Mutations of a minibinder against a Chloroflexota alkylmercury lyase

The starting design is a 65-residue minibinder that lays two helices and a short strand against an alkylmercury lyase from Chloroflexota. All structures and binding outcomes here are computed predictions, and none comes from an assay.

Target sequence: MSHPTNIEPRNLAVRHFVYAHFVQHARPPSAAETAREFNMSAGQAEEIYQKLHRGHFLFLEPGSAHIRMANPFSARQSPFRVTTGRQTYAANCAWDMLGIPAMLGVDAQIEAECADCGGKITLAVKNGAVRHHNELIHFAVPFARWYDDLIFT

Starting design: MKKEEAIEMVEEYMDIMEDLIELVKEENDKYGEKFYKFELKLLKKIKEAIEKGEDEVEIDLDVDD

Modelled complex:
Amino acid sequence: MSHPTNIEPRNLAVRHFVYAHFVQHARPPSAAETAREFNMSAGQAEEIYQKLHRGHFLFLEPGSAHIRMANPFSARQSPFRVTTGRQTYAANCAWDMLGIPAMLGVDAQIEAECADCGGKITLAVKNGAVRHHNELIHFAVPFARWYDDLIFT
Amino acid sequence: MKKEEAIEMVEEYMDIMEDLIELVKEENDKYGEKFYKFELKLLKKIKEAIEKGEDEVEIDLDVDD
Repeated sequence: MSHPTNIEPRNLAVRHFVYAHFVQHARPPSAAETAREFNMSAGQAEEIYQKLHRGHFLFLEPGSAHIRMANPFSARQSPFRVTTGRQTYAANCAWDMLGIPAMLGVDAQIEAECADCGGKITLAVKNGAVRHHNELIHFAVPFARWYDDLIFT
Repeated sequence: MKKEEAIEMVEEYMDIMEDLIELVKEENDKYGEKFYKFELKLLKKIKEAIEKGEDEVEIDLDVDD
């Protein structure tokens, strides 16, 4: 973990493209889309995805070159949905659902499932503050789950 | 996990976030910079919570210096 930042400039540029694509389309680029963007073979793009996965810059579906997530974004459906303007994103966890508006610097509507009761929660982010039913709240997350997510990711 | 082990893990991740912030700044990746700063700020709060014996952390969306 102490050296995930030893990355070739081209691979870092691909990481940047993956994130830009997520922001624009609410989904990751396929390896073929990346290959076209960087004028490389699909196999070369897949190899870069595997390197980014091993470096913990993004995570692939097991045994594939399909991007599963690039924190804070999930390529899968999730119980944490973040709507900003015209896009609805899936977040990986309760932390990432707030990480998305923080990263983008935008207002958002958040629909989440409560881990304790399974009920649905609607939150708003406005001017950098979290609101529930238009009241300012302090959003707190148990960090014991943070361990579990990081260890298994 | 023991308190000391948890703090060491958090400190390791904080070091990684600091390195990632510098890496993406050189790329002019403004979204990456904001995201890793958000992660770093959150990790600092987690460390403080562990030191105080707390088990939750308030999320702060303000990532600007």

The binder's first helix touches the target's N-terminal region and target Trp146, and the following loop makes a salt bridge to target Arg15. The second helix runs along the target from Trp95 to Leu104, while the strand region pairs with the backbone of target Phe139 and Val141. Each candidate is compared with its parent, the best design so far. Mutations always refer to the binder.

(1) E58P replaces a strand glutamate that lies against target His138 and hydrogen-bonds to it. The mutation appears to impair predicted binding and is dropped. Proline loses His138 and only grazes target Trp95 and Phe139. Its constrained backbone probably also suits a strand poorly.

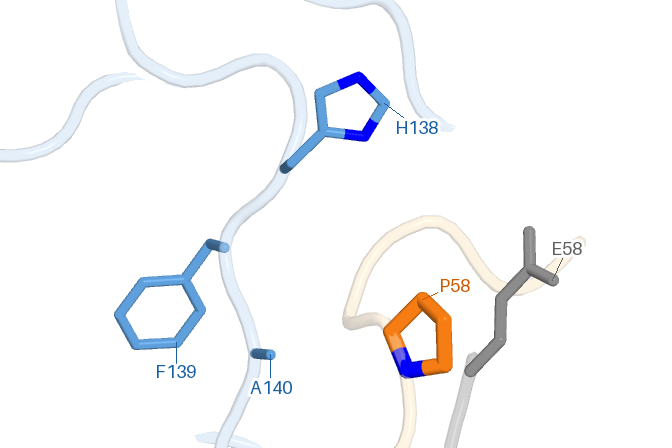
E58P beside target His138, Phe139 and Ala140, with the old side chain in gray, the new one in orange and target residues in blue. In every panel, a dashed line is a polar contact in that particular model; only those that persist from model to model count as bonds in the text.

(2) F38W enlarges a second-helix residue resting on target Gly99 and Ala102. The variant is predicted to bind more avidly than the parent and replaces it. Tryptophan keeps those contacts and also reaches target Trp95 and Leu98. The small glycine and alanine presumably leave room for a broad ring that buries more nonpolar surface.

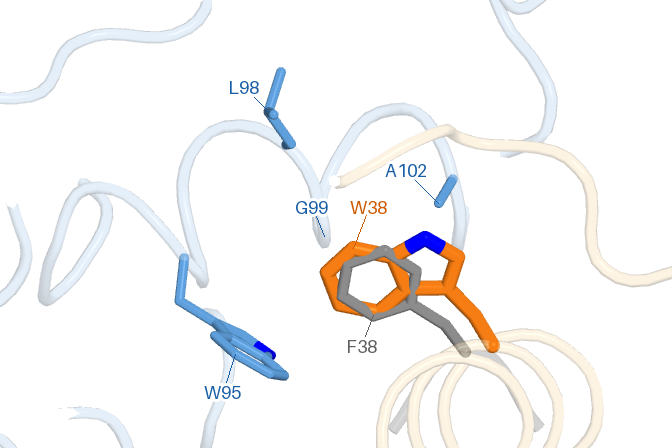
F38W with target Trp95, Leu98, Gly99 and Ala102.

(3) G32A adds a methyl group to a second-helix glycine that brushes target Met103. Predicted affinity stands far below the parent's, so glycine stays. Alanine only grazes target Arg15, and the contacts do not explain the loss. The position may need glycine's small size or backbone freedom.

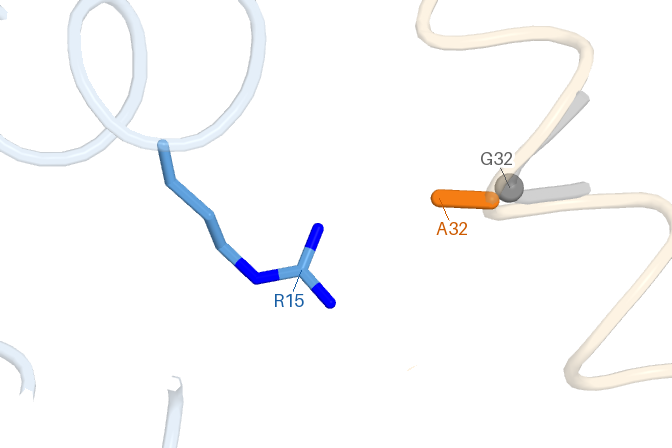
G32A near target Arg15.

(4) D29N+E58Y alters the loop aspartate, which pairs with target Arg15 and touches His16, and the glutamate bonded to target His138. The change seems to hurt predicted binding badly and is not kept. Asn29 retains target His16 but loses the salt bridge, and Tyr58 trades target His138 for Leu136. Either lost polar interaction could be responsible.

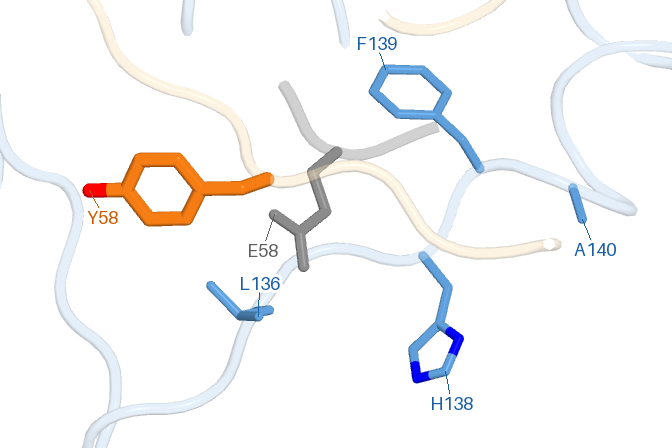
E58Y with target Leu136, His138, Phe139 and Ala140.

(5) D65N neutralizes the side chain of the binder's last residue, which has no lasting target contact. The variant is predicted to preserve affinity, and the parent is retained. Asparagine is equally detached, so this charge probably matters little.

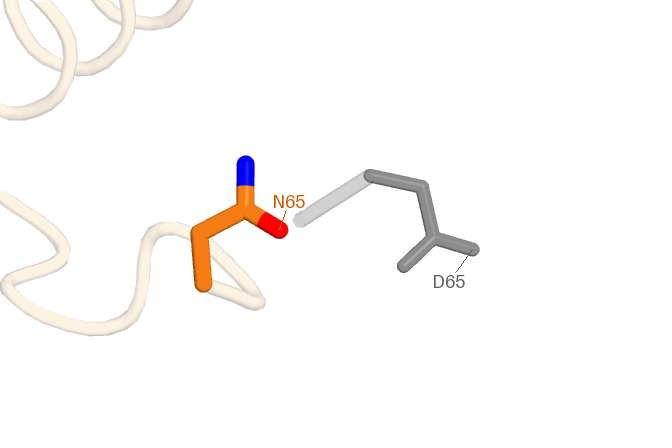
D65N, with the old binder superposed on the new pose and no target residue near enough to draw.

(6) K34R+L42E+L43F changes second-helix residues that touch target Met103, Trp95 and Trp146, respectively. The set appears to improve predicted binding and is carried forward. Arg34 hydrogen-bonds to the backbone of target Ala102 and contacts Met103 and Gly105. Glu42 stays against target Trp95, while Phe43 spans target Trp95, Trp146 and Leu150. Binder Glu39 also gains a hydrogen bond to target Trp95. Arginine's polar reach and the added aromatic surface are plausible contributors, but neither is isolated.

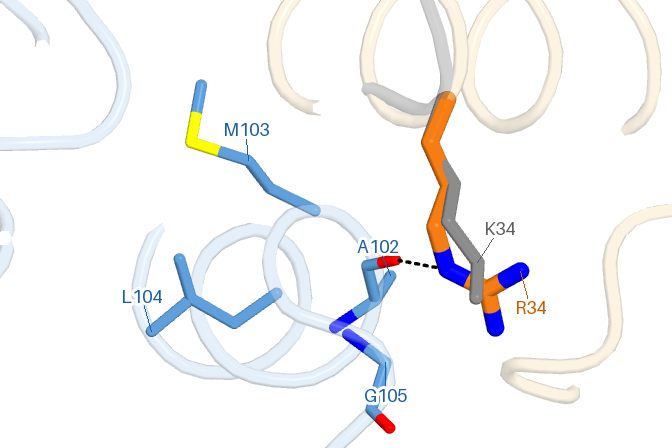
K34R with target Ala102, Met103, Leu104 and Gly105.

(7) Y31L removes a second-helix ring that lies against target Val23, Met103 and Leu104. The variant is expected to bind less avidly than the parent and is discarded. Leucine no longer reaches target Val23, and binder Asp29 loses its salt bridge to target Arg15. Tyrosine's length may bridge the target's helices and steady the neighboring binder loop.

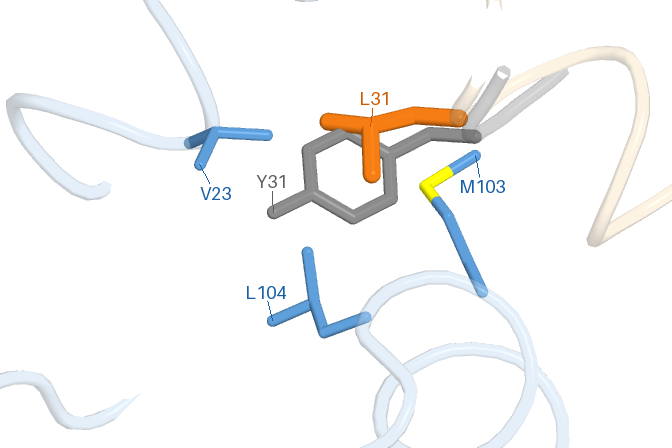
Y31L with target Val23, Met103 and Leu104.

(8) F43Y+D62N modifies the ring touching target Trp95, Trp146 and Leu150, and a loop aspartate that skims target Asn127 and Gly128. Computed affinity stands above the parent's, making this the new parent. Tyr43 keeps only target Trp95, and Asn62 hydrogen-bonds to the backbone of target Asn127. Binder Asp55 and Val57 gain backbone bonds to target Val141 and Phe139, respectively. Better strand pairing may underlie the gain, which cannot be assigned to either mutation.

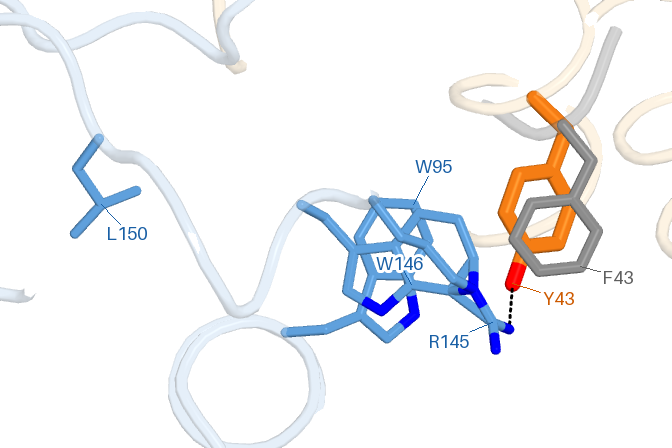
F43Y with target Trp95, Arg145, Trp146 and Leu150.

(9) D29K reverses the charge of the loop residue that meets target Arg15 and His16. The change seems to hurt severely in the prediction and is rejected. Lysine finds no stable partner, the binder is displaced, and its Leu23 leaves target Ile7 and Phe57. Losing the salt bridge, perhaps compounded by repulsion from the arginine, is the likely cause.

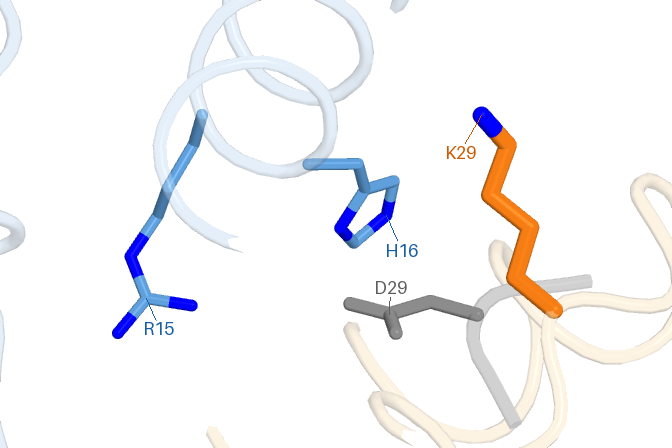
D29K with target Arg15 and His16.

(10) N62I replaces the loop asparagine bonded to the backbone of target Asn127. The variant is classed as affinity-preserving by prediction, and the parent stands. Isoleucine merely brushes target Asn127 and Gly128, so the hydrogen bond seems dispensable and is unlikely to explain the gain in candidate 8.

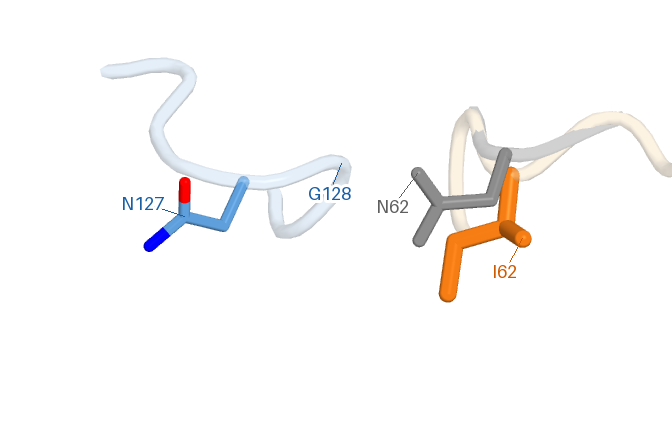
N62I with target Asn127 and Gly128.

(11) Y31F+V57D+L61N alters the tyrosine on target Val23, Met103 and Leu104, the strand valine that pairs with target Phe139 and touches Val141, and the loop leucine nestled among target Leu98, Pro101, Ala102, Val125, Gly128 and Val130. The set appears to impair predicted binding and is dropped. The binder docks differently: Phe31 meets target His16, Tyr19, Ala20 and Val23, Asp57 is detached, and Asn61 makes a backbone hydrogen bond with target His56. Polar groups at formerly nonpolar contacts may disfavor the original placement.

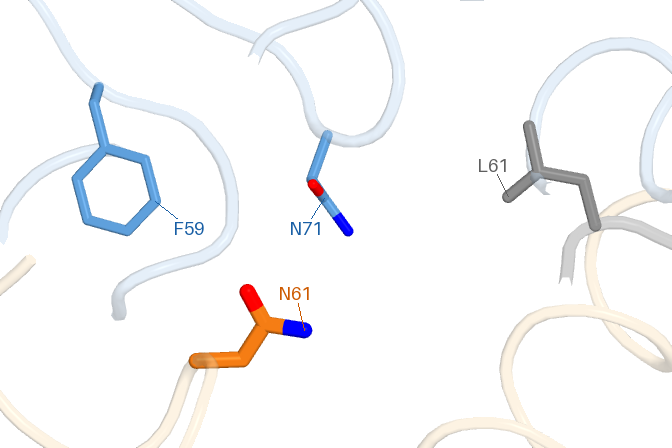
L61N with target Phe59 and Asn71, the old binder superposed on the new pose.

(12) I46V+D55Y+E56D changes a second-helix isoleucine on target Trp95, a loop aspartate backbone-bonded to target Val141, and a strand glutamate against target His138. The variant is predicted to bind much less avidly than the parent and is set aside. Val46 moves to target Trp146, Tyr55 meets target Phe143, and Asp56 just brushes target Ala140. Binder residues 55 and 57 lose their backbone bonds, suggesting that the new nonpolar contacts cannot replace strand pairing.

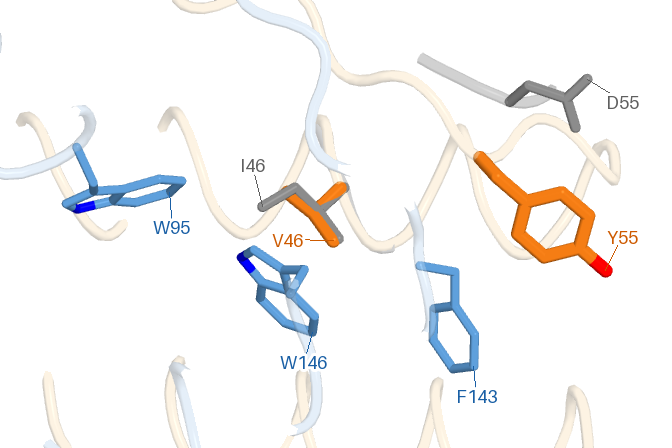
D55Y and I46V with target Trp95, Phe143 and Trp146, the old binder superposed on the new pose.

(13) L23T+D29S+F35L alters the first-helix leucine on target Ile7, Leu12 and Phe57, the aspartate paired with target Arg15, and the second-helix ring on target Asn71, Pro72, Gly99 and Met103. Modelled affinity falls far below that of the parent, which is kept. Thr23 retains only target Phe57, Ser29 hydrogen-bonds to target His16, and Leu35 keeps the ring's partners. Binder Glu27 takes over the salt bridge without rescuing the design. Reduced nonpolar burial, loss of Asp29 and lost strand bonds could all contribute.

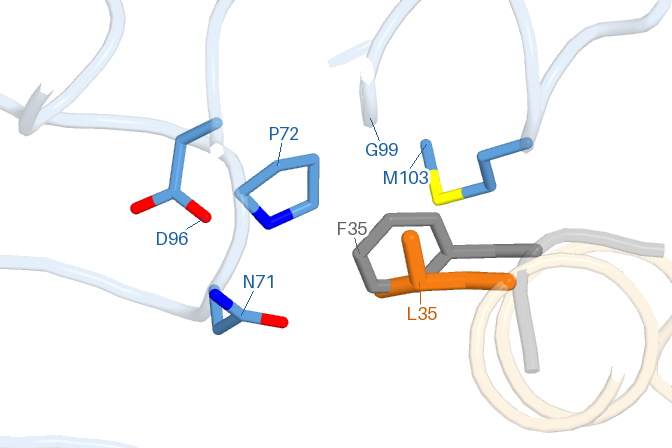
F35L with target Asn71, Pro72, Asp96, Gly99 and Met103.

(14) E27D+Y31T+V57A shortens the first-helix glutamate on target Leu12 and Ala13, the tyrosine on target Val23, Met103 and Leu104, and the valine paired with target Phe139. The change seems to hurt predicted binding greatly and is not adopted. Asp27 and Thr31 lose contact as the binder slides, while Ala57 pairs with target Val141 instead and touches Phe143. The shorter side chains probably cannot hold the parent's register.

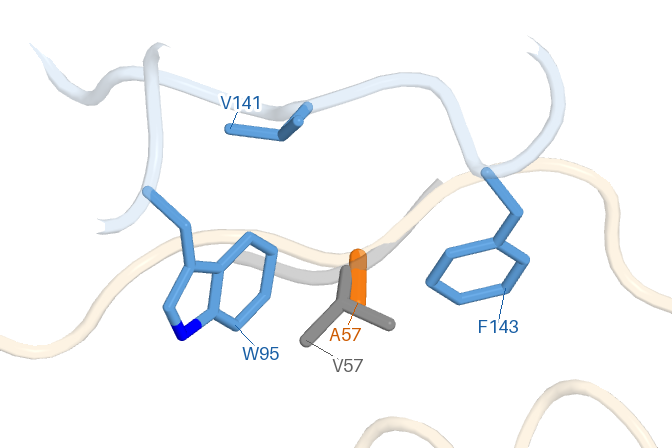
V57A with target Trp95, Val141 and Phe143, the old binder superposed on the new pose.

(15) Y13A+V57D replaces a first-helix tyrosine that grazes target Trp146 and the valine lying along target Phe139 and Val141. The variant is predicted to be affinity-lowering and is dropped. The binder moves, Ala13 meets target Phe143, and Asp57 is again detached. Aspartate, charged and a poor strand former, is the likelier culprit, although it is never tested alone.

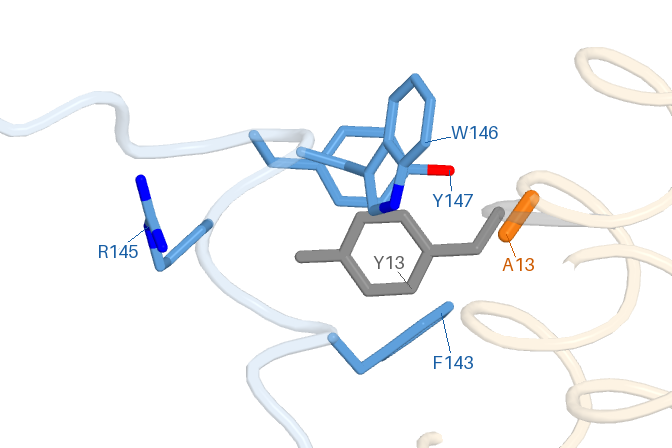
Y13A with target Phe143, Arg145, Trp146 and Tyr147.

(16) D55M+D60L replaces two loop aspartates, the first backbone-bonded to target Val141 and the second skimming target Gly128. The pair appears to impair predicted binding sharply and is rejected. Neither new residue holds a contact, and the binder repositions, drawing its Ile59 away from target Ile137 and His138. The aspartates may help shape the segment that pairs with the target.

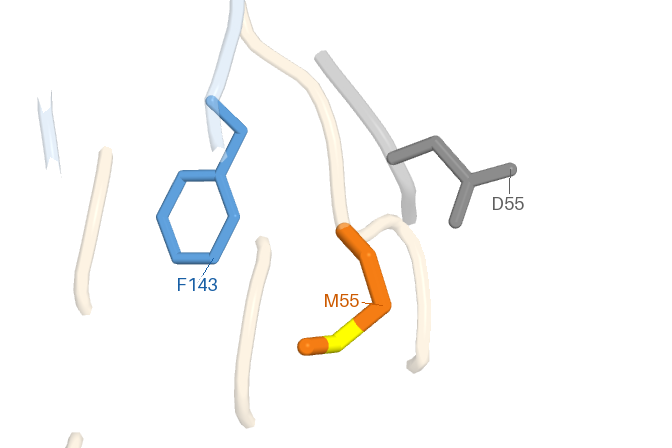
D55M near target Phe143, the old binder superposed on the new pose.

(17) E56L+L61Y changes the glutamate against target His138 and the leucine in the hollow around target Ala102 and Val125, whose backbone bonds to target Gly128. The variant is expected to bind far less avidly than the parent and is discarded. Leu56 meets target Ala140, Tyr61 touches only target Leu98 and Phe139, and binder residues 55, 57 and 61 lose their backbone bonds. Tyrosine may be too bulky for the hollow, though its effect is not isolated.

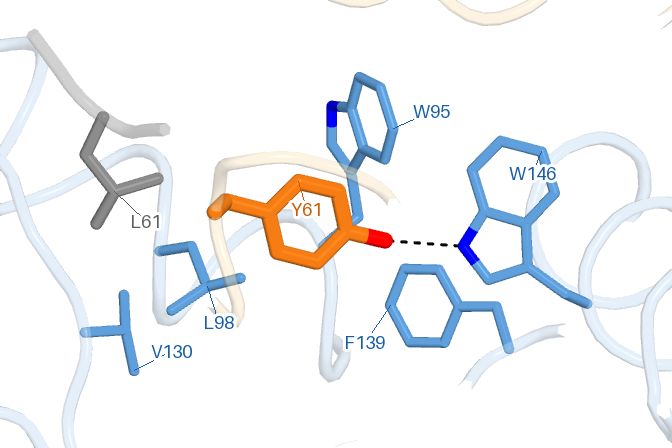
L61Y with target Trp95, Leu98, Val130, Phe139 and Trp146.

(18) R34L+F35I replaces the arginine that bonds to target Ala102 and touches Met103 and Gly105, and the ring on target Asn71, Pro72, Gly99 and Met103. Predicted affinity stands far below the parent's, and neither mutation is kept. Leu34 retains only target Met103, and Ile35 loses target Asn71 and Pro72. The missing hydrogen bond and shorter reach probably loosen the helix's hold.

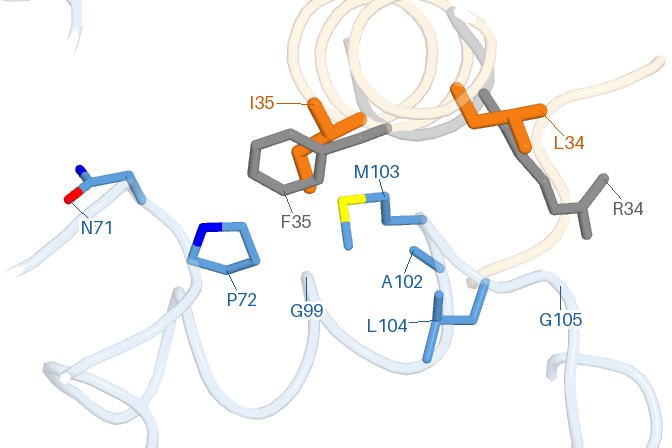
F35I and R34L with target Asn71, Pro72, Gly99, Ala102, Met103, Leu104 and Gly105.

(19) E39Q+L61A alters the second-helix glutamate hydrogen-bonded to target Trp95 and the leucine in the hollow beside target Gly128. The change seems to do essentially nothing to predicted binding, and the parent remains. Gln39 disengages, while Ala61 gives up target Leu98 and Val130 but keeps Pro101, Ala102, Val125 and the backbone bond to Gly128. Fitting the hollow may matter more than filling it.

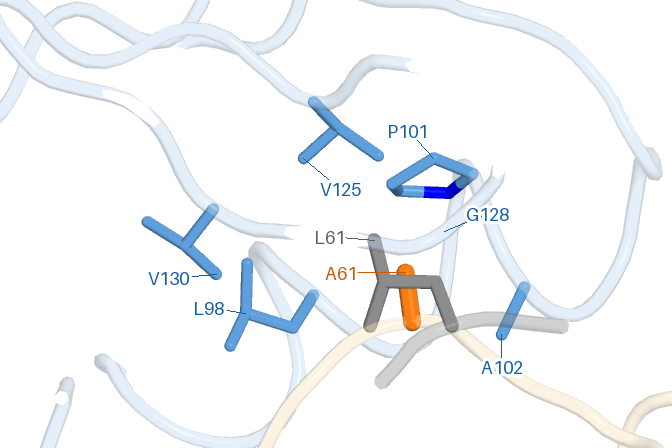
L61A with target Leu98, Pro101, Ala102, Val125, Gly128 and Val130.

The best design overall is candidate 8, which carries K34R+F38W+L42E+L43Y+D62N relative to the start. It is predicted to bind far better than the starting design, and its interface is modelled with confidence.

Final design: MKKEEAIEMVEEYMDIMEDLIELVKEENDKYGERFYKWELKEYKKIKEAIEKGEDEVEIDLNVDD

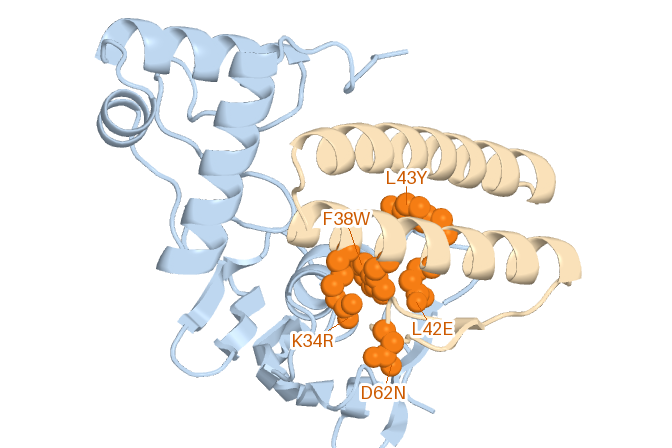
The final complex, with the target in pale blue, the binder in pale orange and side chains that differ from the start as orange spheres.

The predictions favor a binder helix that covers target Trp95 through Leu104 with aromatic side chains. The clearest single-mutation evidence supports Trp38 over target Gly99 and Ala102, Tyr31 reaching target Val23, and glycine at binder position 32. Opposite target Arg15 they favor an acidic residue, since every candidate lacking binder Asp29 fares far worse. Combined mutations lend less certain support to binder Arg34 at the backbone of target Ala102, Phe35 by target Pro72, Tyr43 on target Trp95, and Leu23 against target Ile7 and Leu12.

Along target His138 to Val141, the predictions favor intact strand pairing, with binder Asp55, Val57 and Glu58 retained and a small or medium nonpolar residue at binder position 61. Binder positions 62 and 65, and probably 39, tolerate the substitutions tried. Best avoided are a positive charge at binder position 29, proline in the strand and, more tentatively, aspartate at 57, polar or bulky residues at 61, and hydrophobic replacements for the loop aspartates at 55 and 60.